A nanobody against the KH domain of ribosomal protein uS3c

The starting design is a 124-residue nanobody set against the helices and a strand of its target, the KH type-2 domain of small ribosomal subunit protein uS3c from Cyanidioschyzon merolae. All structures and outcomes here are computed, not measured.

Target: IRQLLRDYVLKAGIARIHILRKSHQIELELHLARPGILVGRSGLGLDNLRTQLQTKWPHLTWRISLVEVS

Starting design: EVQLVESGGGLVQPGGSLRLSCAASRFLSDDTIEYWVRQAPGKGLEWVSEINLRTGATKYPDSVKGRFTISRDNAKNTLYLQMNSLRPEDTAVYYCAALEYLPEGGRRRINYYRGQGTLVTVSS

Backbone model:
């Protein structure tokens, strides 16, 4: 999981990654300075991220939240 | 927790119409952007419509403008995509998604939700 996020860490300024697993659900909370970079145009950045996660771990359900840090 | 469930996909002939629905499991905040994104076979994700729940403003890319209409029934907490004049290139899995902006102790939180998708096939 953290390896897949590596490219996003550099581009979006991710300061912290909280991962919580509940059975087959992964809650991914990303703390970052510039959430707009990760969200991208019309949300496509997050859509692409979710797709990559779902492709690599097809048996897991993903929830993604962003928290802006100053 | 929000679950988005799409429905209304199917097989339709070129020139036909379909209406897609997306039911949300709870009401979303007014500071939410709901949208539709699609993925054609072997292609990347393409944004096809969005609506701002606070302002009611809608946006469309040129590829669907004039043919697709996004709308929302707030009482039913349901998003719709009316697709008219369908073409074979509109064939894709259509996903409903939402970006919910919330305050969190003086910080902003963005919650991302996406449904499982509904298949639309446009073929003669």
């Amino acid at each position: 999981i953290r390896q897949l996020l590596r490219d996003y860490v550099l581009k979006a300024g991710i300061a912290r990654i909280h991962i919580l697993r509940k059975s087959h659900q992964i809650e991914l909370e990303l703390h970052l300075a510039r959430p707009g970079i990760l969200v991208g145009r019309s949300g496509l950045g997050l859509d692409n991220l979710r797709t990559q996660l779902q492709t690599k771990w097809p048996h897991l359900t993903w929830r993604i939240s962003l928290v802006e840090v100053s | 927790e929000v679950q988005l469930v799409e429905s209304g996909g199917g097989l339709v002939q070129p020139g036909g119409s379909l209406r897609l629905s997306c039911a949300a499991s709870r009401f979303l905040s007014d500071d939410t952007i709901e949208y539709w994104v699609r993925q054609a076979p072997g292609k990347g994700l393409e944004w096809v419509s969005e609506i701002n729940l606070r302002t009611g403003a809608t946006k469309y890319p040129d590829s669907v403008k004039g043919r697709f209409t996004i709308s929302r029934d707030n009482a039913k907490n349901t998003l719709y995509l009316q697709m008219n004049s369908l073409r074979p290139e509109d064939t894709a899995v259509y996903y409903c998604a939402a970006l919910e902006y919330l305050p969190e102790g003086g910080r902003r939180r963005i919650n991302y939700y996406r449904g499982q998708g509904t298949l639309v096939t446009v073929s003669s």

Numbering is sequential along each chain, not by an antibody scheme. In the binder's CDR3 loop, Arg108, Ile110 and Tyr112 pair backbone to backbone with target Glu68, Leu66 and Ile64. Binder Tyr35, Leu45, Tyr112 and Arg114 surround target Asp47, while binder Trp47 rests on target Ser42 and Leu44. Each step edits the parent, the best binder design so far.

Problem 1. Leu28, Glu34 and Thr55 make no lasting target contact. What follows from proline in place of Leu28, methionine in place of Glu34 and asparagine in place of Thr55?

Solution. Predicted affinity is about the same, and the parent stays. The new residues do not engage the target either.

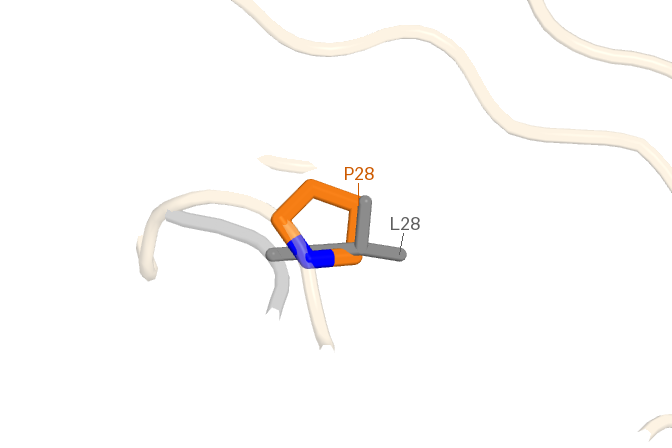
Proline (new, orange) in place of Leu28 (old, gray), with no target residue (blue in close-ups) near enough to draw. Dashes in these pictures mark polar contacts in a single prediction; the discussion ignores those that don't recur across predictions.

Problem 2. Arg109 forms a salt bridge with target Glu29 and touches Val67. Tyr112 lies against target Leu46, Asp47, Arg50 and Ile64, hydrogen-bonding to Asp47. How do lysine in place of Arg109 and isoleucine in place of Tyr112 fare?

Solution. Predicted affinity falls sharply, and both are discarded. No reliable pose emerges. Losing the ring may matter, but neither edit is isolated.

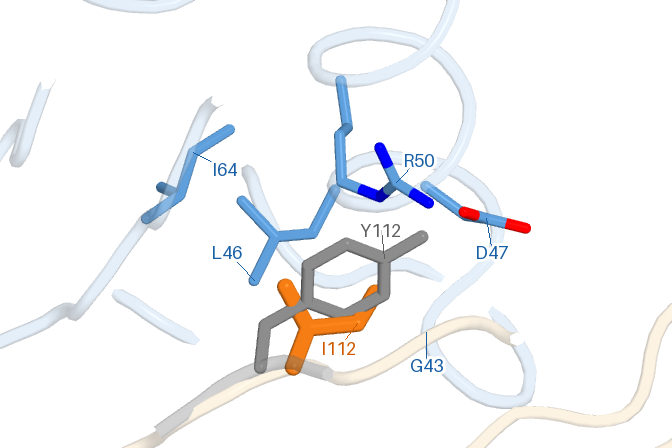
Isoleucine in place of Tyr112, near target Leu46, Asp47 and Arg50.

Problem 3. Ile110 touches target Pro35 and Leu66, while Tyr112 spans helix and strand. What about glutamine in place of Ile110 and leucine in place of Tyr112?

Solution. By the model, this variant is far less likely to bind, so the parent stands. Its placement is uncertain; plausibly glutamine is too polar for its neighbors, or leucine cannot replace a ring.

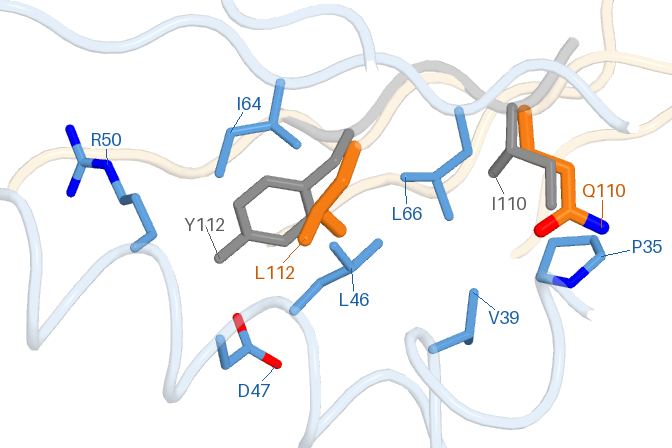
Gln110 and Leu112 overlaid on the parent's pose, near target Pro35, Asp47 and Leu66.

Problem 4. Tyr35, in CDR1, touches and hydrogen-bonds to target Asp47. What does lysine in place of Tyr35 do?

Solution. Predicted affinity rises greatly, and this becomes the parent. Lys35 forms a salt bridge with target Asp47 and hydrogen-bonds to the backbone of Ser42 and Gly43. Its flexible, positive side chain probably satisfies the acid and backbone oxygens together. Binder Leu99 also reaches target Leu46, while binder Glu50 loses its hydrogen bond to target Ser42.

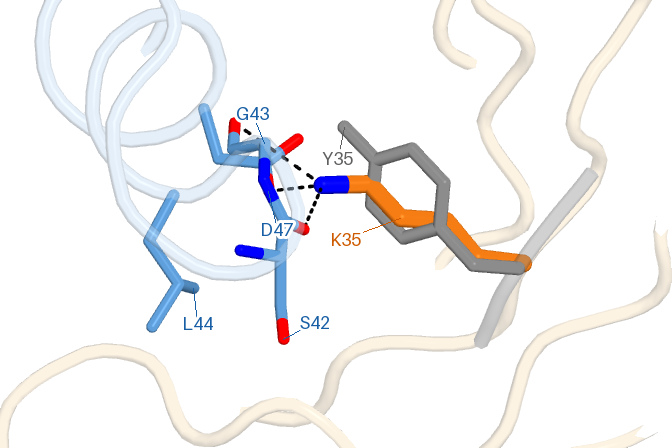
Lysine in place of Tyr35, beside target Ser42, Gly43 and Asp47.

Problem 5. Tyr112 still lies against target Leu46, Asp47, Arg50 and Ile64. How does histidine in place of Tyr112 compare?

Solution. Predicted binding hardly changes, and the parent remains. His112 stops packing against target Ile64 but keeps the backbone pairing and the hydrogen bond to Asp47, adding hydrogen bonds to Arg50. These changes may offset each other.

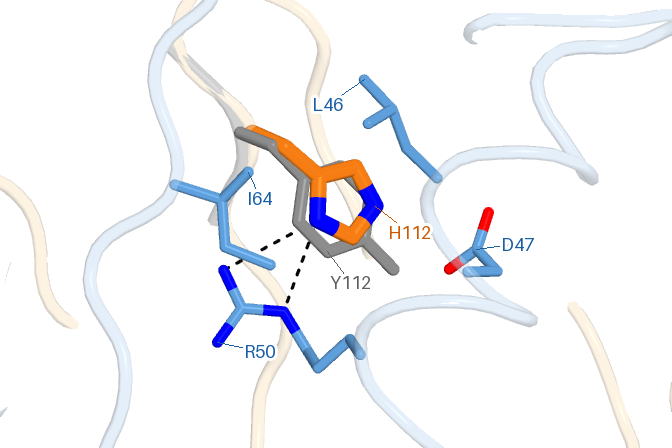
Histidine in place of Tyr112, among target Leu46, Asp47, Arg50 and Ile64.

Problem 6. Glu104 grazes target Val67, and Tyr112 hydrogen-bonds to target Asp47. What comes of valine in place of Glu104 and methionine in place of Tyr112?

Solution. The pair is computed to be highly unfavorable and is dropped. Val104 has no lasting contact. Met112 still meets the helix but loses that hydrogen bond and the packing against target Ile64. This suggests a polar ring matters, though valine may share the blame.

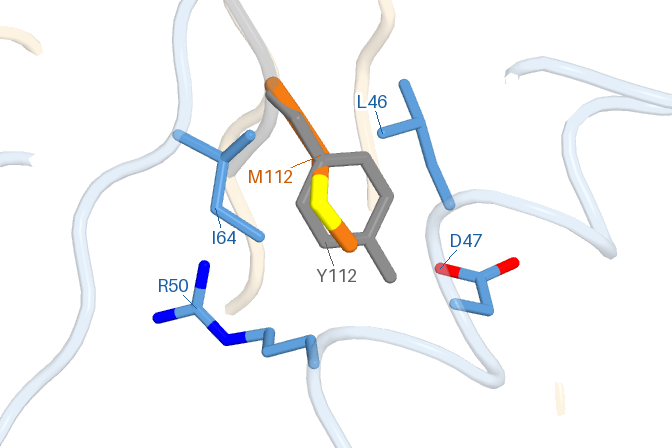
Methionine in place of Tyr112, near target Leu46, Asp47 and Arg50.

Problem 7. Arg108 pairs with the backbone of target Glu68, and Tyr112 with that of Ile64. What about histidine in place of each?

Solution. Predicted affinity holds roughly level, leaving the parent unchanged. His112 behaves as before, and His108 keeps its backbone bond, which presumably does not require arginine.

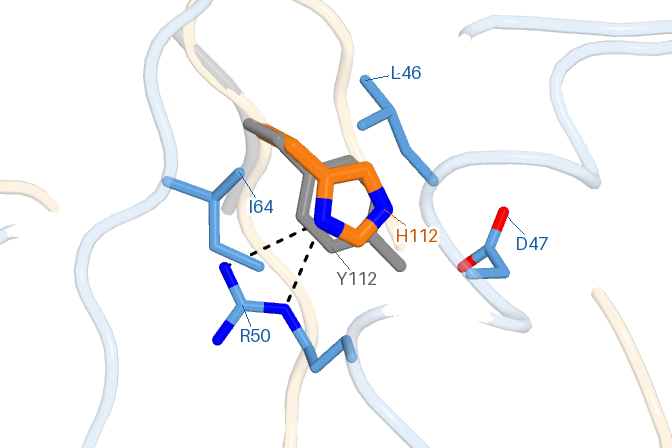
Histidine in place of Tyr112, beside target Asp47, Arg50 and Ile64.

Problem 8. Arg54 has no stable target contact, while Tyr112 touches target Asp47 and Arg50. How do lysine in place of Arg54 and histidine in place of Tyr112 fare?

Solution. The variant is predicted to bind about as well as the parent, which stays. Lys54 remains outside the interface, and His112 repeats its apparently even trade.

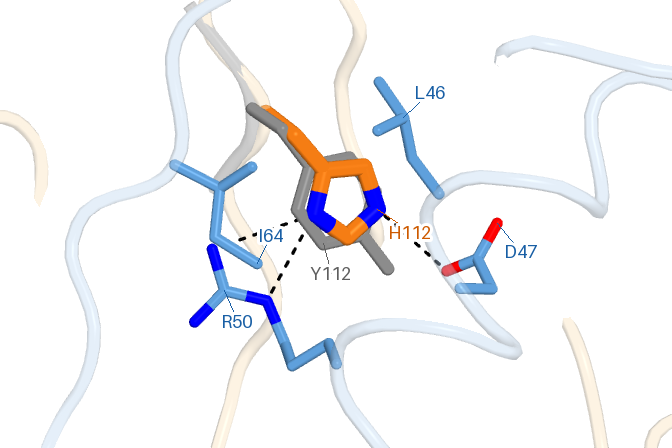
Histidine in place of Tyr112, near target Leu46, Asp47 and Arg50.

Problem 9. Tyr112 lies against target Asp47 and Arg50, and Tyr113 brushes target Arg63. What follows from arginine in place of Tyr112 and asparagine in place of Tyr113?

Solution. Computed affinity falls steeply, and neither is kept. Without a dependable pose, repulsion between binder Arg112 and target Arg50 is only a possibility.

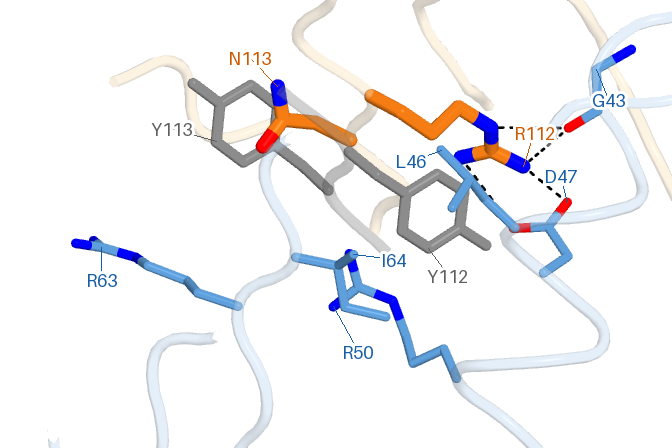
Arg112 and Asn113 replacing tyrosines, near target Asp47, Arg50 and Arg63.

Problem 10. Arg109 forms a salt bridge with target Glu29 and touches Val67. What does tyrosine in place of Arg109 do?

Solution. The design is predicted to bind worse and is set aside. Tyr109 keeps both partners but offers target Glu29 only a hydrogen bond, suggesting that the charge is useful.

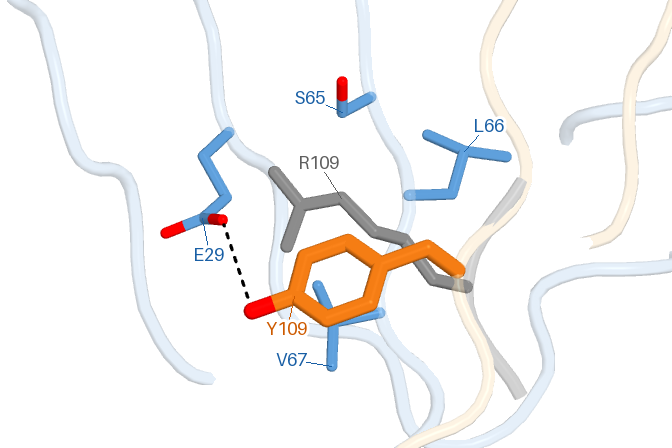
Tyrosine in place of Arg109, beside target Glu29 and Val67.

Problem 11. Asn111 hydrogen-bonds to target Ser65. How does threonine in place of Asn111 compare?

Solution. Predicted affinity falls, so asparagine stays. The hydrogen bond survives, but binder Ile110 and Tyr112 lose their packing against target Leu66 and Ile64. Branched threonine may shift the paired strand.

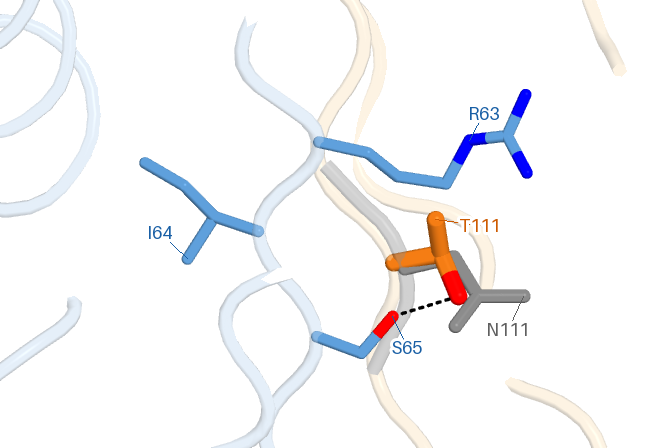
Threonine in place of Asn111, along target Arg63, Ile64 and Ser65.

Problem 12. Lys35 bonds to target Ser42, Gly43 and Asp47, while Arg107 skims target Val67 and Glu68. What about tyrosine in place of Lys35 and leucine in place of Arg107?

Solution. The combination is computed to be unfavorable and is discarded. Leu107 settles against target Glu68 and Val69, but Tyr35 gives up lysine's salt bridge, the likely cost given step 4.

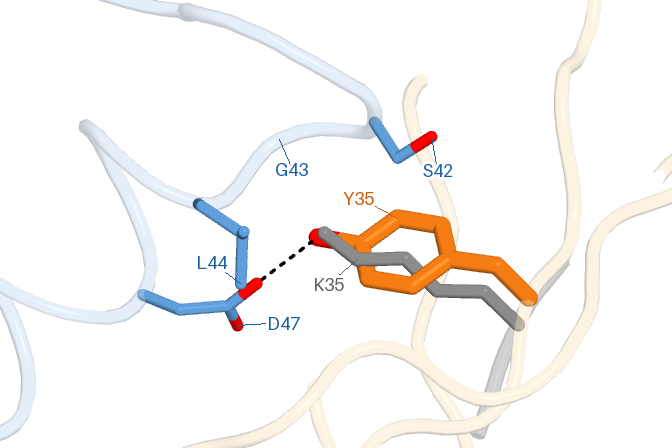
Tyrosine in place of Lys35, near target Ser42, Gly43 and Asp47.

Problem 13. Binder Glu50 grazes target Ser42, and Asn111 hydrogen-bonds to target Ser65. What comes of arginine in place of Glu50 and histidine in place of Asn111?

Solution. Binding is less likely, by the model, and the parent stands. The new arginine only brushes target Arg41 and Ser42. His111 touches target Ser65 without the hydrogen bond, a loss that may contribute.

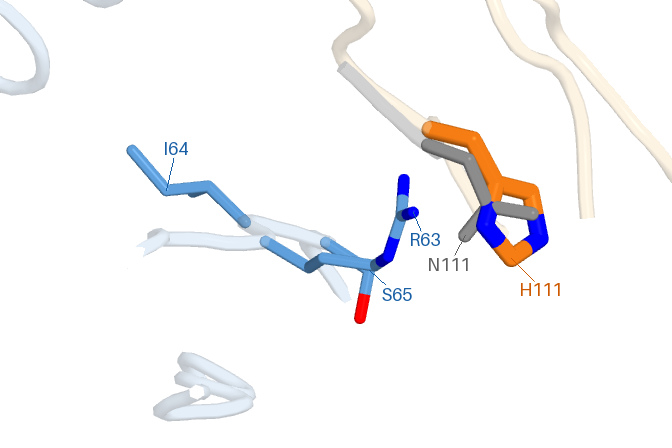
Histidine in place of Asn111, beside target Arg63, Ile64 and Ser65.

Problem 14. Pro103 has no lasting target contact, while Arg108 and Tyr112 pair with target Glu68 and Ile64. How does isoleucine in place of Pro103 fare, with histidine in place of both Arg108 and Tyr112?

Solution. Predicted affinity rises, and all three edits enter the parent. Both backbone pairings persist, and His112 hydrogen-bonds to target Asp47 and Arg50. The histidines alone were neutral in step 7, which points to Ile103 in this setting. It makes no stable contact, so altered loop flexibility is only a guess.

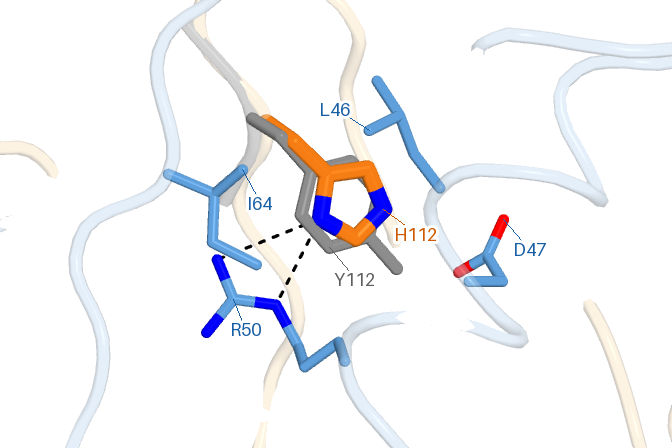
Histidine in place of Tyr112, with target Leu46, Asp47, Arg50 and Ile64.

Problem 15. Ile110 pairs with target Leu66, Asn111 bonds to target Ser65, and Tyr113 grazes target Arg50. What follows from proline in place of Ile110, aspartate in place of Asn111 and phenylalanine in place of Tyr113?

Solution. The variant is predicted to bind far worse and is dropped. No trustworthy pose appears. Proline lacks a backbone amide hydrogen and could break the strand pairing, though its effect is not isolated.

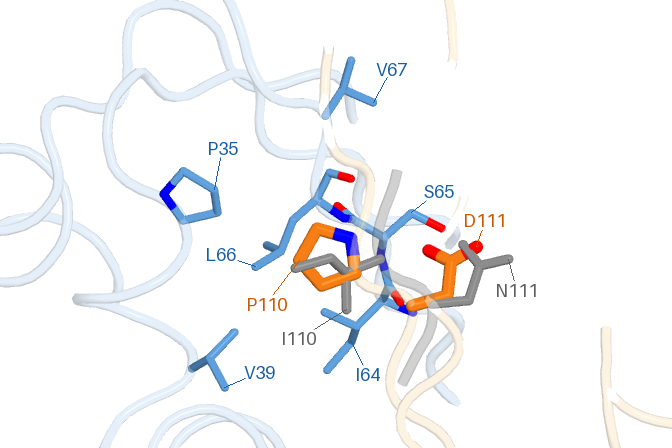
Pro110 and Asp111 overlaid on the parent's pose, near target Pro35, Ser65 and Leu66.

Problem 16. Ile110 meets target Leu66 through both packing and backbone pairing. What does leucine in place of Ile110 do?

Solution. Modelled affinity falls, so isoleucine stays. Leucine keeps the same contacts, leaving the result unexplained, although isoleucine generally suits strands better.

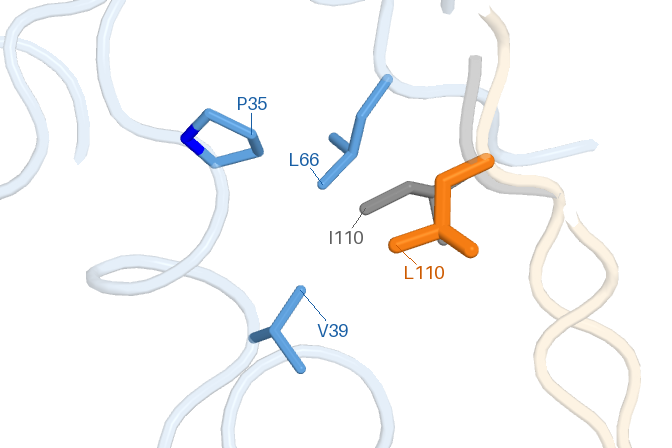
Leucine in place of Ile110, beside target Pro35, Val39 and Leu66.

Problem 17. Binder Glu50 now lacks any lasting contact, and Tyr113 skims target Arg50. What about threonine in place of Glu50 and histidine in place of Tyr113?

Solution. The pair is computed to be favorable and joins the parent. Neither residue gains contacts itself. Binder Val37 and His108 now rest against target Leu44 and Glu68, while Lys35 loses its bond to target Ser42. The interface may have resettled, but neither edit can be credited alone.

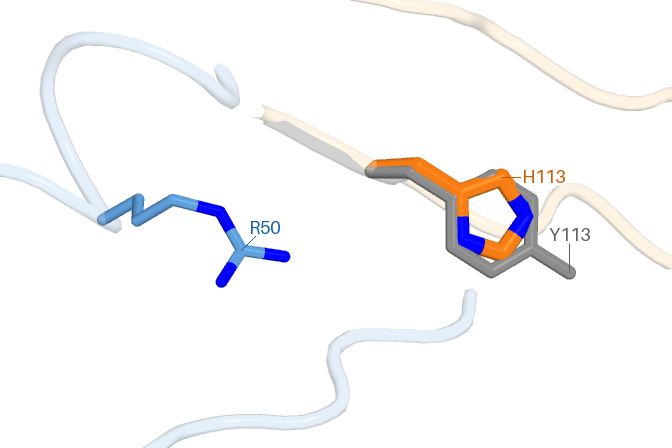
Histidine in place of Tyr113, near target Arg50.

Problem 18. Lys35 bonds to target Gly43 and Asp47, Arg107 touches target Val67, and His108 pairs with target Glu68. How do glutamate in place of Lys35, lysine in place of Arg107 and asparagine in place of His108 fare?

Solution. Predicted affinity falls, and the parent is retained. Lys107 and Asn108 keep their partners, but Glu35 puts negative charge beside target Asp47. Repulsion replacing a salt bridge is the likeliest cause.

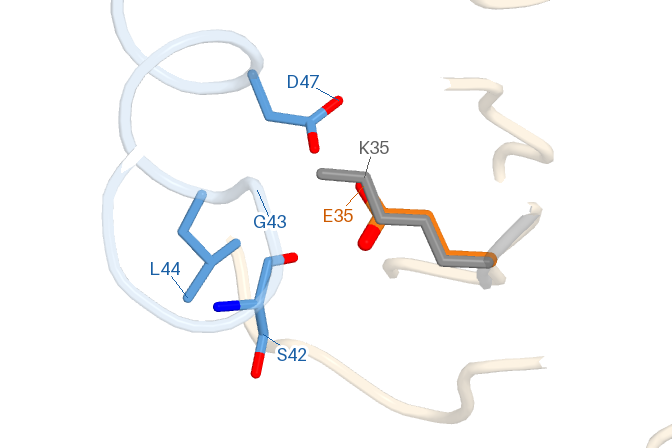
Glutamate in place of Lys35, beside target Gly43 and Asp47.

The best design comes from step 17 and is predicted to bind far better than the start. It carries Lys35, Thr50, Ile103, His108, His112 and His113.

Final design: EVQLVESGGGLVQPGGSLRLSCAASRFLSDDTIEKWVRQAPGKGLEWVSTINLRTGATKYPDSVKGRFTISRDNAKNTLYLQMNSLRPEDTAVYYCAALEYLIEGGRHRINHHRGQGTLVTVSS

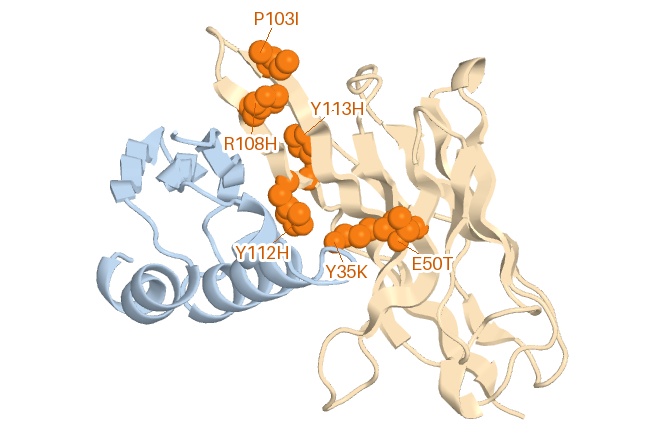
The final complex, with the target pale blue, the binder pale orange and side chains changed from the start as orange spheres.

The predictions favor a binder that pairs CDR3 positions 108, 110 and 112 with the target's strand and surrounds target Asp47 with positive or hydrogen-bonding groups. Lys35 is the clearest gain there, alongside the existing Arg114, while framework Val37 and Trp47 cover target Leu44. In the loop, they favor arginine at 109 for target Glu29, isoleucine at 110 for Leu66, asparagine at 111 for Ser65, and a polar ring, tyrosine or histidine, at 112. Position 108 accepts arginine or histidine, and Ile103 and the Thr50 and His113 pair appear to help indirectly.

The predictions disfavor tyrosine at 109, leucine at 110 and threonine at 111. On the less certain evidence of combined edits, they also argue against an acid at 35, proline or glutamine at 110, and side chains without a ring at 112.